# Side-chain chemistry of a minibinder against an actinomycete phosphatase

The site on this phosphatase from Actinomycetes posed a problem of mixed chemistry. Proline, methionine and alanine side chains lay among charged and polar groups, so a binder had to cover nonpolar surface while leaving those groups access to water or hydrogen-bond partners.

Target sequence, possibly one domain of the enzyme: MIRSAILFDLDGTLVDSYADAEDCWGEWARSVGVGEEFDLARFYGQKRSDIVRTMLPHLSEQEILDHAERVRLAERARVAKVVALPGAAEVLAALPRHRWGIVTSNDTEVAEARLRSAGLPVPDVLVSADDVGQPKPHPEGFLLAAQKIGVDPATAVGIDDSPMGVAAAMAAGMTTIAVRFRTHDDNALREAHAVADGVGSLTFQVLPDGISLKIPGAEL

Starting minibinder, 67 residues: MPRRGVSEKAFRRGAESLIEDMLALIEFLKERIKGSGSDEEVARHFRLLILGLKILLESFYDMFFRP

Co-folded model of the target and the binder:
């Protein structure tokens, strides 16, 4: 099947940022006295403010937002452990710049810092939490990215490791590939058109009018 | 019942956020369903709505009810 563009999630799809995120949240949790209770694995993928609200439920909304901003700044600064996932650099290097972009639940600054630390290019089309009003599983981010690339979403591919991202790409009308990262339940990813071990498992051919994509053991 | 340690105020704020996210997704897919030209297309959009709502509800459950 020939596709017009590929839209990638960032964290858990192109980069492994978990170790730095775990360090940032662990340090925060200890600083506010909940270090023994805190487990990032329980909250991974949640909004920073929702995590703070859950862990420090007595705070005012402004205090919750202030804590969330502290963690955001820590994550922006703490990227030394961020690495490209297997095959990510090769896949991006092989794609024409105008045929791919990123749709991330992170803000632009954290996303760019993580891309740079992983040695991955910042794409021409990077749609972040800063660019949308509705987070995943709402399709707004994927729809905006397709618009910016200049393609019909129905002809694009969305790639994400999370159930929220898979739902968002599917709701955008995209062919959706789930990639495995950490211990996400495979049942939660089964609604995707295909499930792969990672972006490095994808085989594609760049053609004049698009990208032909194959996944081992799956038909697209 | 929220898990032990979650204040009534934190639960309320989380529930309000959940409701807003669910309403936004419902609004989007409702318009897709209204614009559909076939029963198959309607069924597909409705399935996607159910999937998105299920994911939002499970995330909320994990945050506020799981130990």
């Amino acid at each position: 099947m020939i596709r017009s563009a590929i839209l990638f999630d960032l964290d858990g799809t192109l980069v492994d940022s978990y170790a730095d995120a775990e360090d940032c949240w662990g340090e925060w949790a200890r600083s506010v006295g909940v270090g023994e209770e805190f487990d990032l694995a329980r909250f991974y993928g949640q909004k920073r403010s929702d995590i703070v609200r859950t862990m420090l439920p007595h705070l005012s909304e402004q205090e919750i937002l202030d804590h969330a901003e502290r963690v955001r700044l820590a994550e922006r600064a703490r990227v030394a452990k961020v690495v490209a996932l297997p095959g990510a650099a090769e896949v991006l290097a092989a794609l024409p710049r105008h045929r791919w972009g990123i749709v991330t639940s992170n803000d632009t600054e954290v996303a760019e810092a993580r891309l740079r630390s992983a040695g991955l290019p910042v794409p021409d089309v990077l749609v972040s939490a800063d660019d949308v009003g509705q987070p995943k599983p709402h399709p707004e981010g994927f729809l905006l990215a397709a618009q910016k690339i200049g393609v019909d979403p129905a002809t694009a591919v969305g790639i994400d490791d999370s159930p929220m991202g898979v739902a968002a790409a599917m709701a955008a009308g995209m062919t959706t590939i789930a990639v495995r990262f950490r211990t996400h339940d495979d049942n939660a990813l089964r609604e995707a058109h295909a499930v792969a071990d990672g972006v490095g498992s994808l085989t594609f051919q760049v053609l004049p009018d698009g990208i032909s994509l194959k996944i081992p053991g799956a038909e697209l | 019942m929220p898990r032990r340690g979650v204040s009534e105020k934190a639960f309320r704020r989380g529930a309000e956020s959940l409701i807003e996210d669910m309403l936004a997704l419902i609004e989007f897919l409702k318009e897709r369903i209204k614009g559909s030209g076939s029963d198959e297309e309607v069924a597909r959009h409705f399935r996607l709505l159910i999937l998105g709502l299920k994911i939002l509800l499970e995330s909320f459950y994990d945050m506020f009810f799981r130990p």

Structures and outcomes were computed, not measured, with each edit's effect inferred from the predicted interface. Every candidate was made from the best binder so far, called the baseline, and compared with it.

## Helix 1 and the terminal loops

The first candidate was F28I/F64Q. Binder Phe28 rested against target His138, Pro139 and Leu143, while binder Phe64 grazed target Thr54. For this binder, the pair was predicted to hinder binding and was dropped. Ile28 no longer reached target Leu143, Gln64 had no stable partner, and some N-terminal contacts disappeared. Less nonpolar coverage was a plausible cause, although neither edit was tested alone.

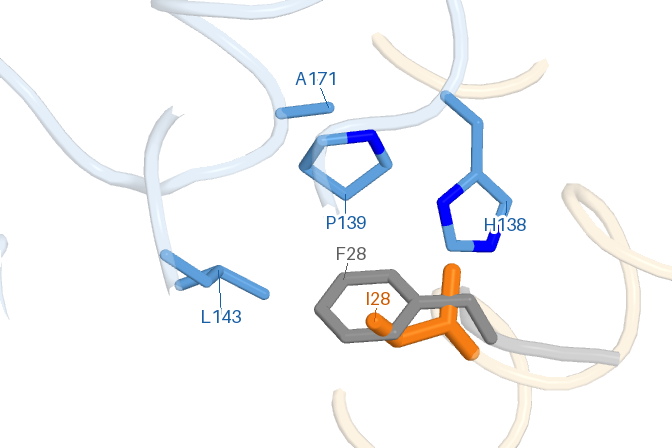
F28I near target His138, Pro139 and Leu143, with the old side chain in gray, the new one in orange and target residues in blue. Only one of the repeated predictions is pictured each time, with dashes for its possible hydrogen bonds; some don't hold up in repeat predictions, and the text doesn't count them.

G35E changed a helix 1 glycine that made no persistent target contact. In this binder, the edit did not appreciably alter predicted binding and was not kept. Glu35 also stayed clear of the target, which probably explained the tolerance, although binder Ser7 lost a hydrogen bond.

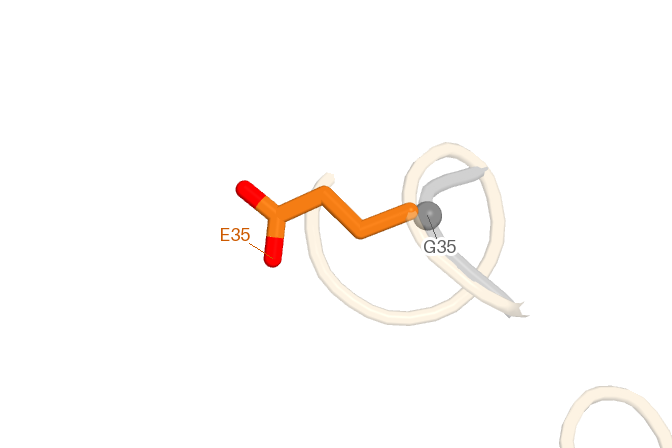
G35E, with no target residue close enough to be drawn.

A10S added a hydroxyl to binder Ala10, which touched target Arg53 and Pro57 from helix 1. According to the prediction, the variant bound about as well as the baseline, so alanine stayed. Ser10 hydrogen-bonded to the target's Arg53 backbone but left Pro57, apparently an even trade.

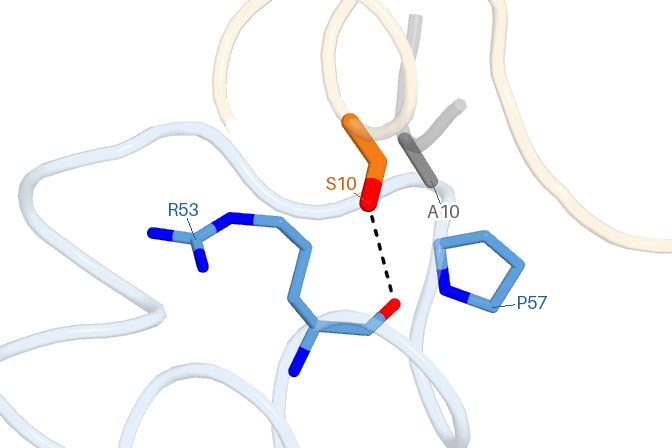
A10S beside target Arg53 and Pro57.

S7T/R66Q altered both terminal loops. Binder Ser7 lay against target Pro57 and hydrogen-bonded to its backbone, while binder Arg66 brushed target Arg42. The pair was predicted to be binding-neutral and was set aside. Thr7 kept both interactions and added target His58, whereas Gln66 had no lasting contact. Conserving the hydroxyl probably preserved the N-terminal loop's role.

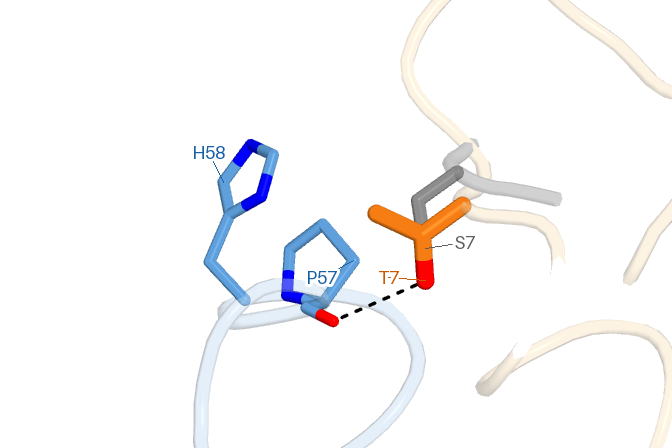
S7T beside target Pro57 and His58.

## The helix 2 face and binder position 13

L56D/F64L replaced two helix 2 residues: Leu56, which covered target Pro137, and Phe64, at the edge of target Thr54. In this binder, the edits greatly reduced predicted binding and were rejected. The binder could not be placed reliably. The cost of burying a carboxylate against proline was a likely cause, though F64L may have contributed.

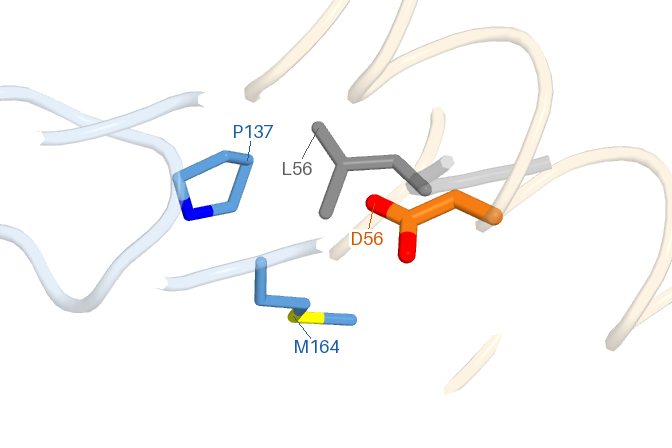
L56D near target Pro137 and Met164, with the variant laid onto the baseline pose.

R13Q removed a charge from helix 1. Binder Arg13 formed a salt bridge with target Glu61 but also lay against the like-charged target Arg53. The variant was predicted to bind much like the baseline and was not adopted. Gln13 only skimmed target Arg53, Glu61 and Ile64, so the lost attraction and relieved repulsion may have cancelled.

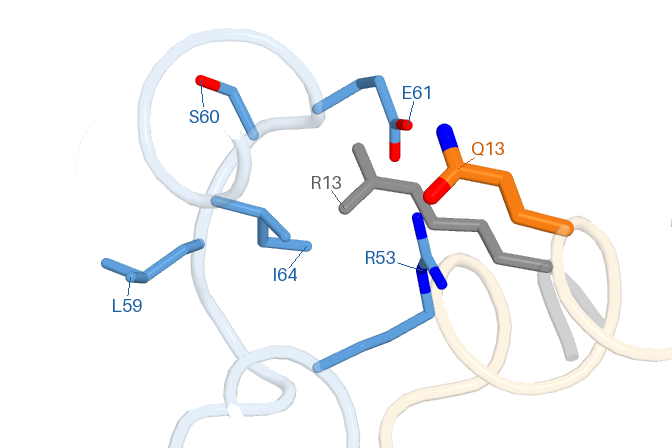
R13Q near target Arg53, Glu61 and Ile64.

I55F/M63H introduced two rings into helix 2. Binder Ile55 contacted target Pro163 and Met164. Binder Met63 lay across target Phe43, Gln46, Asp50 and Thr54, and its backbone hydrogen-bonded to target Arg42. For this binder, the pair was predicted to hinder binding severely and was discarded. Phe55 exchanged target Met164 for Ala167 and Ala188. His63 gained hydrogen bonds to target Gln46 and Thr54 but lost Arg42 and Asp50, and binder Ser59 lost its bond to target Gln46. One or both rigid rings may have disturbed the seating of the helix.

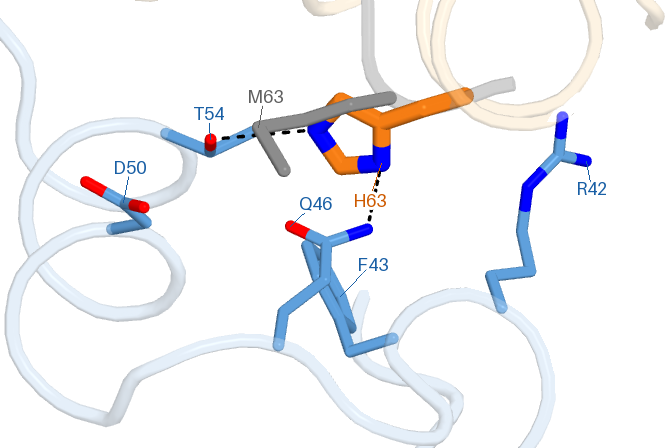
M63H among target Arg42, Phe43, Gln46, Asp50 and Thr54.

R13K/L56Q changed the binder arginine paired with target Glu61 and the leucine covering target Pro137. The edits reduced predicted binding and were not kept. Lys13 touched target Glu61 without a salt bridge, and Gln56 stayed on target Pro137. Losing the ion pair while placing an amide on nonpolar surface may have been costly, but the effects could not be separated.

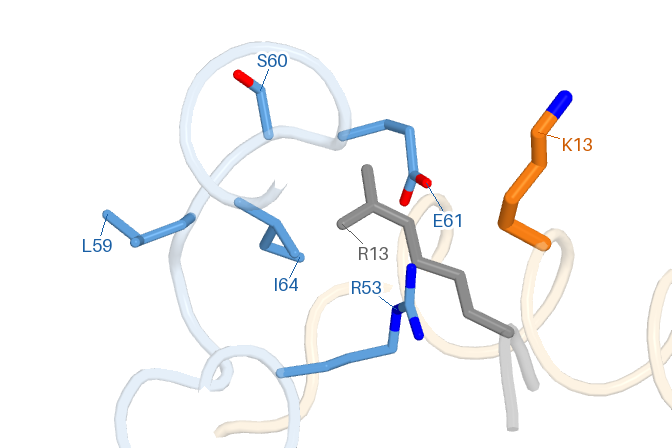
R13K near target Arg53 and Glu61.

S7L/L48I/M63I altered binder Ser7 at target Pro57, the helix 2 residue Leu48 at target Met170, and binder Met63 at the patch around target Gln46. According to the prediction, this variant bound far worse than the baseline, and it was dropped. No dependable binding geometry emerged, so contacts could not explain the loss. The missing Ser7 hydroxyl and two additional β-branched residues in a helix were possible causes.

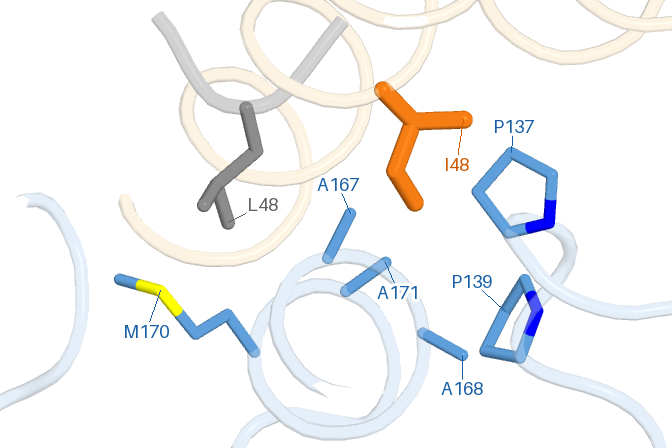
L48I near target Ala167, Met170 and Ala171, with the variant laid onto the baseline pose.

L51Y/I55L/L56Q reworked the middle of helix 2. Binder Leu51 touched target Ala167 and Glu191, Ile55 touched target Pro163 and Met164, and Leu56 touched target Pro137. The combination was computed to be binding-neutral and was not retained. Tyr51 added target Val166 and a hydrogen bond to the target's Ala188 backbone, while Leu55 and Gln56 kept their predecessors' partners. Either the other edits offset a cost of Gln56, or that cost was small.

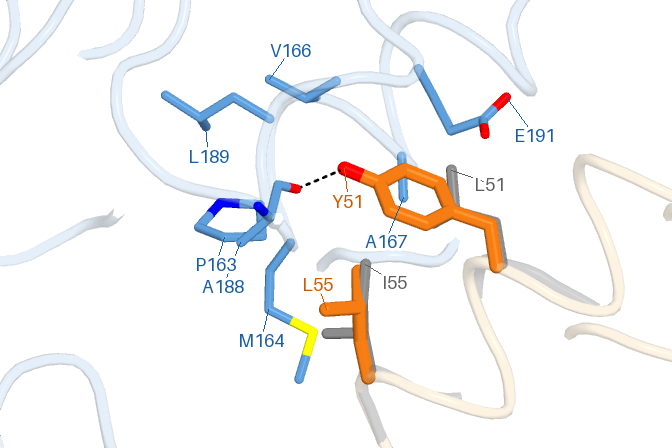
L51Y/I55L near target Pro163, Met164, Ala167, Ala188 and Glu191.

R13N put a short amide in place of binder Arg13, between target Arg53 and Glu61. In this binder, the edit left predicted binding essentially unaltered, and arginine stayed. Asn13 touched target Arg53 and hydrogen-bonded to Glu61, again suggesting that the salt bridge was dispensable when the repulsion went with it.

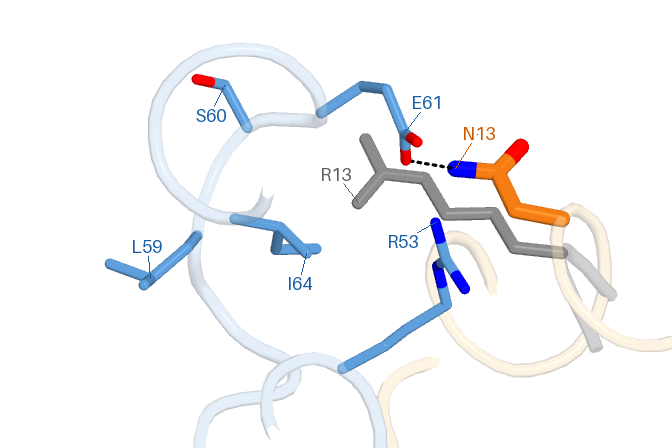
R13N near target Arg53 and Glu61.

## The surface around target Gln46 and Met164

R13Q/S59Q/M63I changed binder Arg13, the partner of target Glu61, and two helix 2 residues at target Gln46: the hydrogen-bonded Ser59 and the broadly packed Met63. The variant was predicted to bind no differently from the baseline and was set aside. Gln13 touched target Glu61, Gln59 spanned target Gln46 and Met164, and Ile63 kept only target Gln46 and Asp50. Gains at position 59 may have balanced losses elsewhere.

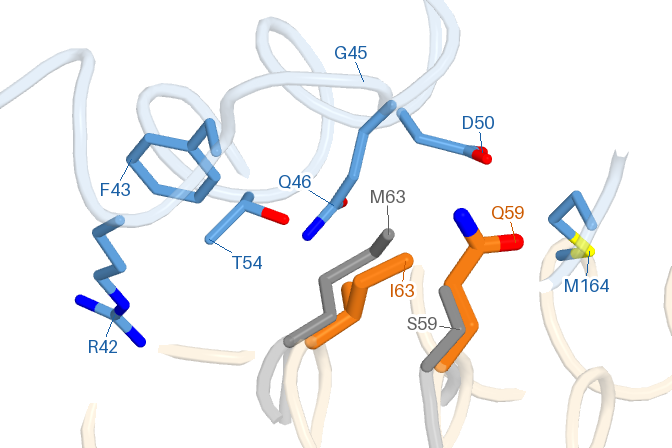
S59Q/M63I near target Phe43, Gln46, Asp50 and Met164.

D21Q/M63I paired the same replacement of Met63 with an edit to binder Asp21, which lightly touched target Lys47 and Pro135 from helix 1. For this binder, the pair was predicted to help binding, and it became the baseline. Gln21 settled against target Pro135, Ile63 contacted only target Asp50, and the backbone of binder Pro67 gained a hydrogen bond to target Arg42. Easier burial of a neutral amide or a repositioned C-terminus could have accounted for the gain, but neither edit was isolated.

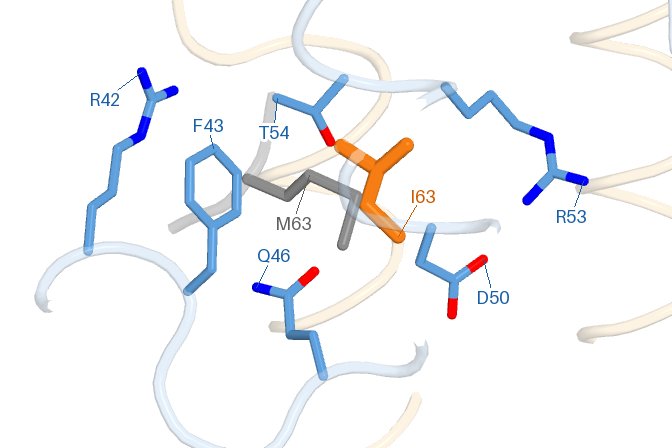
M63I near target Arg42, Phe43, Gln46 and Asp50.

S59Q was then made alone. In the new baseline, binder Ser59 hardly reached target Gln46 and Met164. The edit boosted predicted binding and was carried forward. Gln59 packed against both residues, probably because its greater length closed a gap. Its earlier presence in a neutral candidate suggested that the benefit depended on the accompanying edits or had been masked by them.

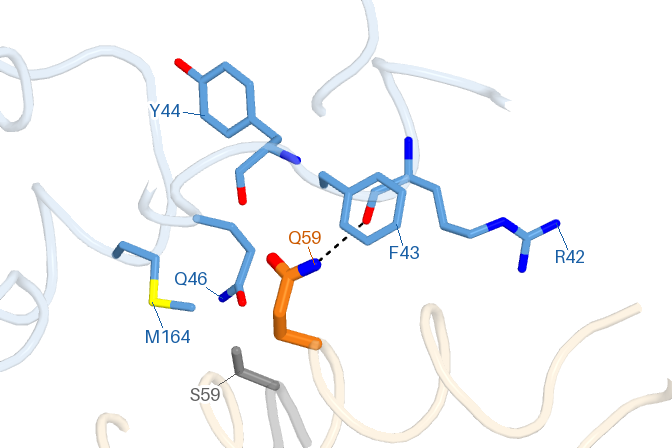
S59Q near target Tyr44, Gln46 and Met164.

S17K/F46L/I55V involved both helices. Binder Ser17 grazed target Asp50, binder Phe46 had no regular partner, and binder Ile55 sat on target Pro163 and Met164. According to the prediction, the variant bound better than the baseline, which it replaced. Val55 kept both partners and added target Pro137, while binder Gln59 reached target Tyr44. Leu46 remained unengaged, and Lys17 lay near the like-charged target Lys47. The smaller valine may have let helix 2 sit closer, although the gain could only be assigned to the three edits together.

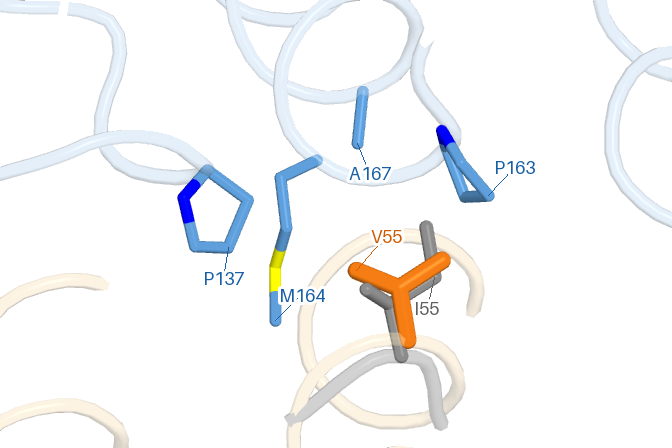
I55V among target Pro137, Pro163, Met164 and Ala167.

## The N-terminal loop and the surface around target Pro139 and Met170

P2I replaced a proline in the binder's N-terminal loop that had no sustained target contact. For this binder, the edit was predicted to hinder binding greatly and was rejected. The variant's placement was uncertain, and the contacts offered no explanation.

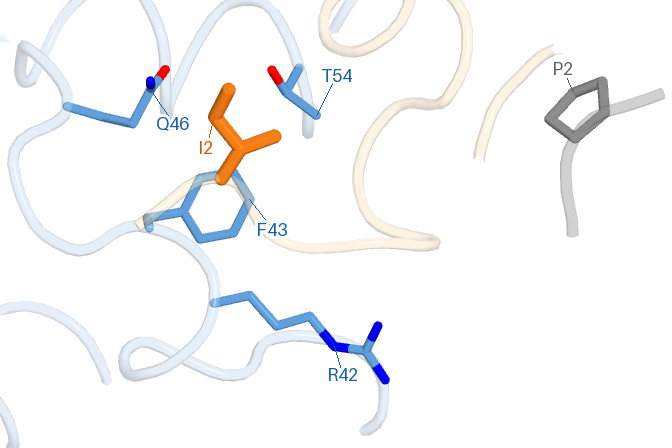
P2I with target Arg42, Phe43, Gln46 and Thr54, the variant laid onto the baseline pose.

S7Y/L25D changed two binder residues whose contacts were by then marginal: Ser7 near target Pro57, and Leu25 of helix 1 near target Pro137, His138 and Pro139. The edits sharply reduced predicted binding and were discarded. No trustworthy arrangement of the complex was obtained. A charge beside the prolines, a bulky ring in the loop, or both may have been responsible.

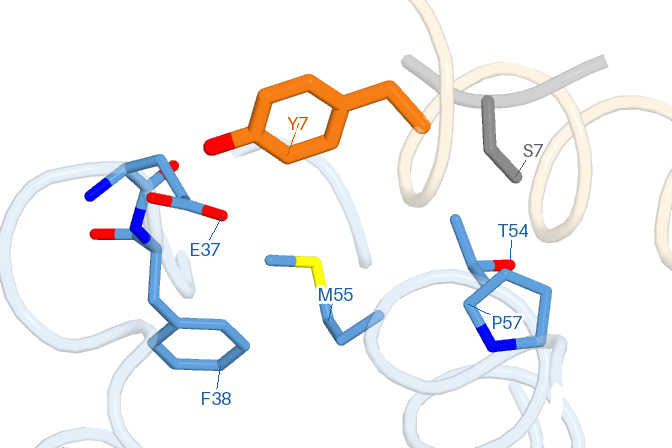
S7Y near target Phe38, Thr54 and Pro57, with the variant laid onto the baseline pose.

L48N placed an amide where binder Leu48 touched target Met170. The variant was predicted to bind about as well as the baseline, so leucine stayed. Asn48 contacted target Met170 and Ala171 and hydrogen-bonded to the Met170 backbone, which plausibly compensated for its greater polarity.

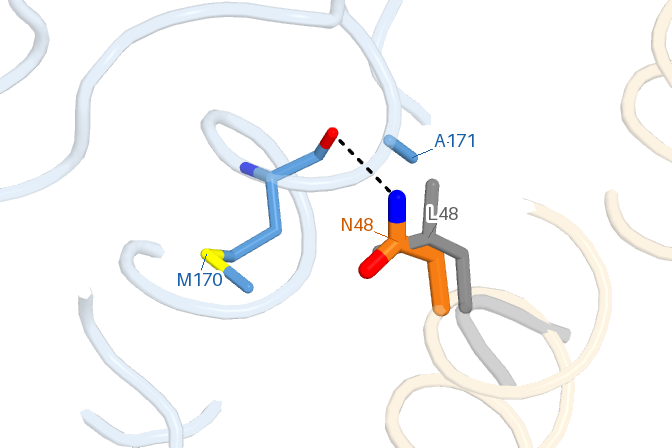
L48N beside target Met170 and Ala171.

## The interface as a whole

The best design was S17K/D21Q/F46L/I55V/S59Q/M63I. It had a confidently modelled interface and was predicted to bind far better than the starting minibinder.

Final sequence: MPRRGVSEKAFRRGAEKLIEQMLALIEFLKERIKGSGSDEEVARHLRLLILGLKVLLEQFYDIFFRP

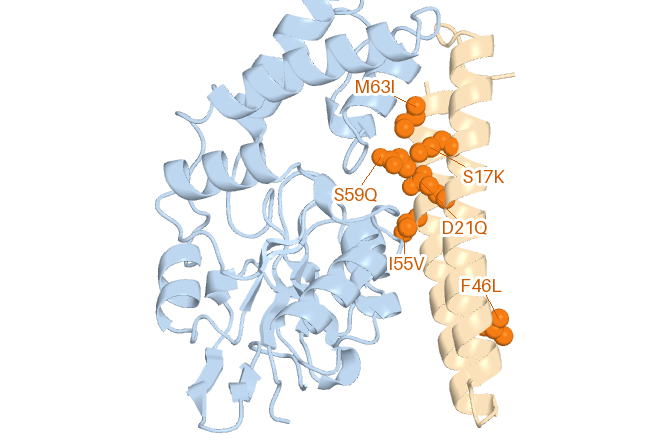
The final complex, with the target in pale blue, the binder in pale orange and side chains that differ from the start as orange spheres.

The predictions favored a nonpolar binder face over the target's prolines and methionines. It comprised aromatic Phe28 on target His138, Pro139 and Leu143, Leu51 on target Ala167 and Glu191, and compact Val55 with Leu56 over target Pro137, Pro163 and Met164. Beside this face, they favored a long, neutral polar side chain at binder position 59, where the final glutamine hydrogen-bonded to target Gln46 and the backbones of target Arg42 and Tyr44. Gln21 and aliphatic Ile63 were favored as a pair. Ile63 finished against target Arg42, Phe43 and Gln46, while the backbones of binder Asp62, Arg66 and Pro67 hydrogen-bonded to target Arg42.

Binder positions 10, 13, 35 and 48 accepted the single polar edits tried, without predicted gain. The predictions argued against isoleucine at position 2. On the less direct evidence of combined edits, they also favored keeping a small hydroxyl residue at position 7 and avoiding aspartate at 25 or 56, rings at 55 or 63, and the loss of phenylalanine at 28 or 64.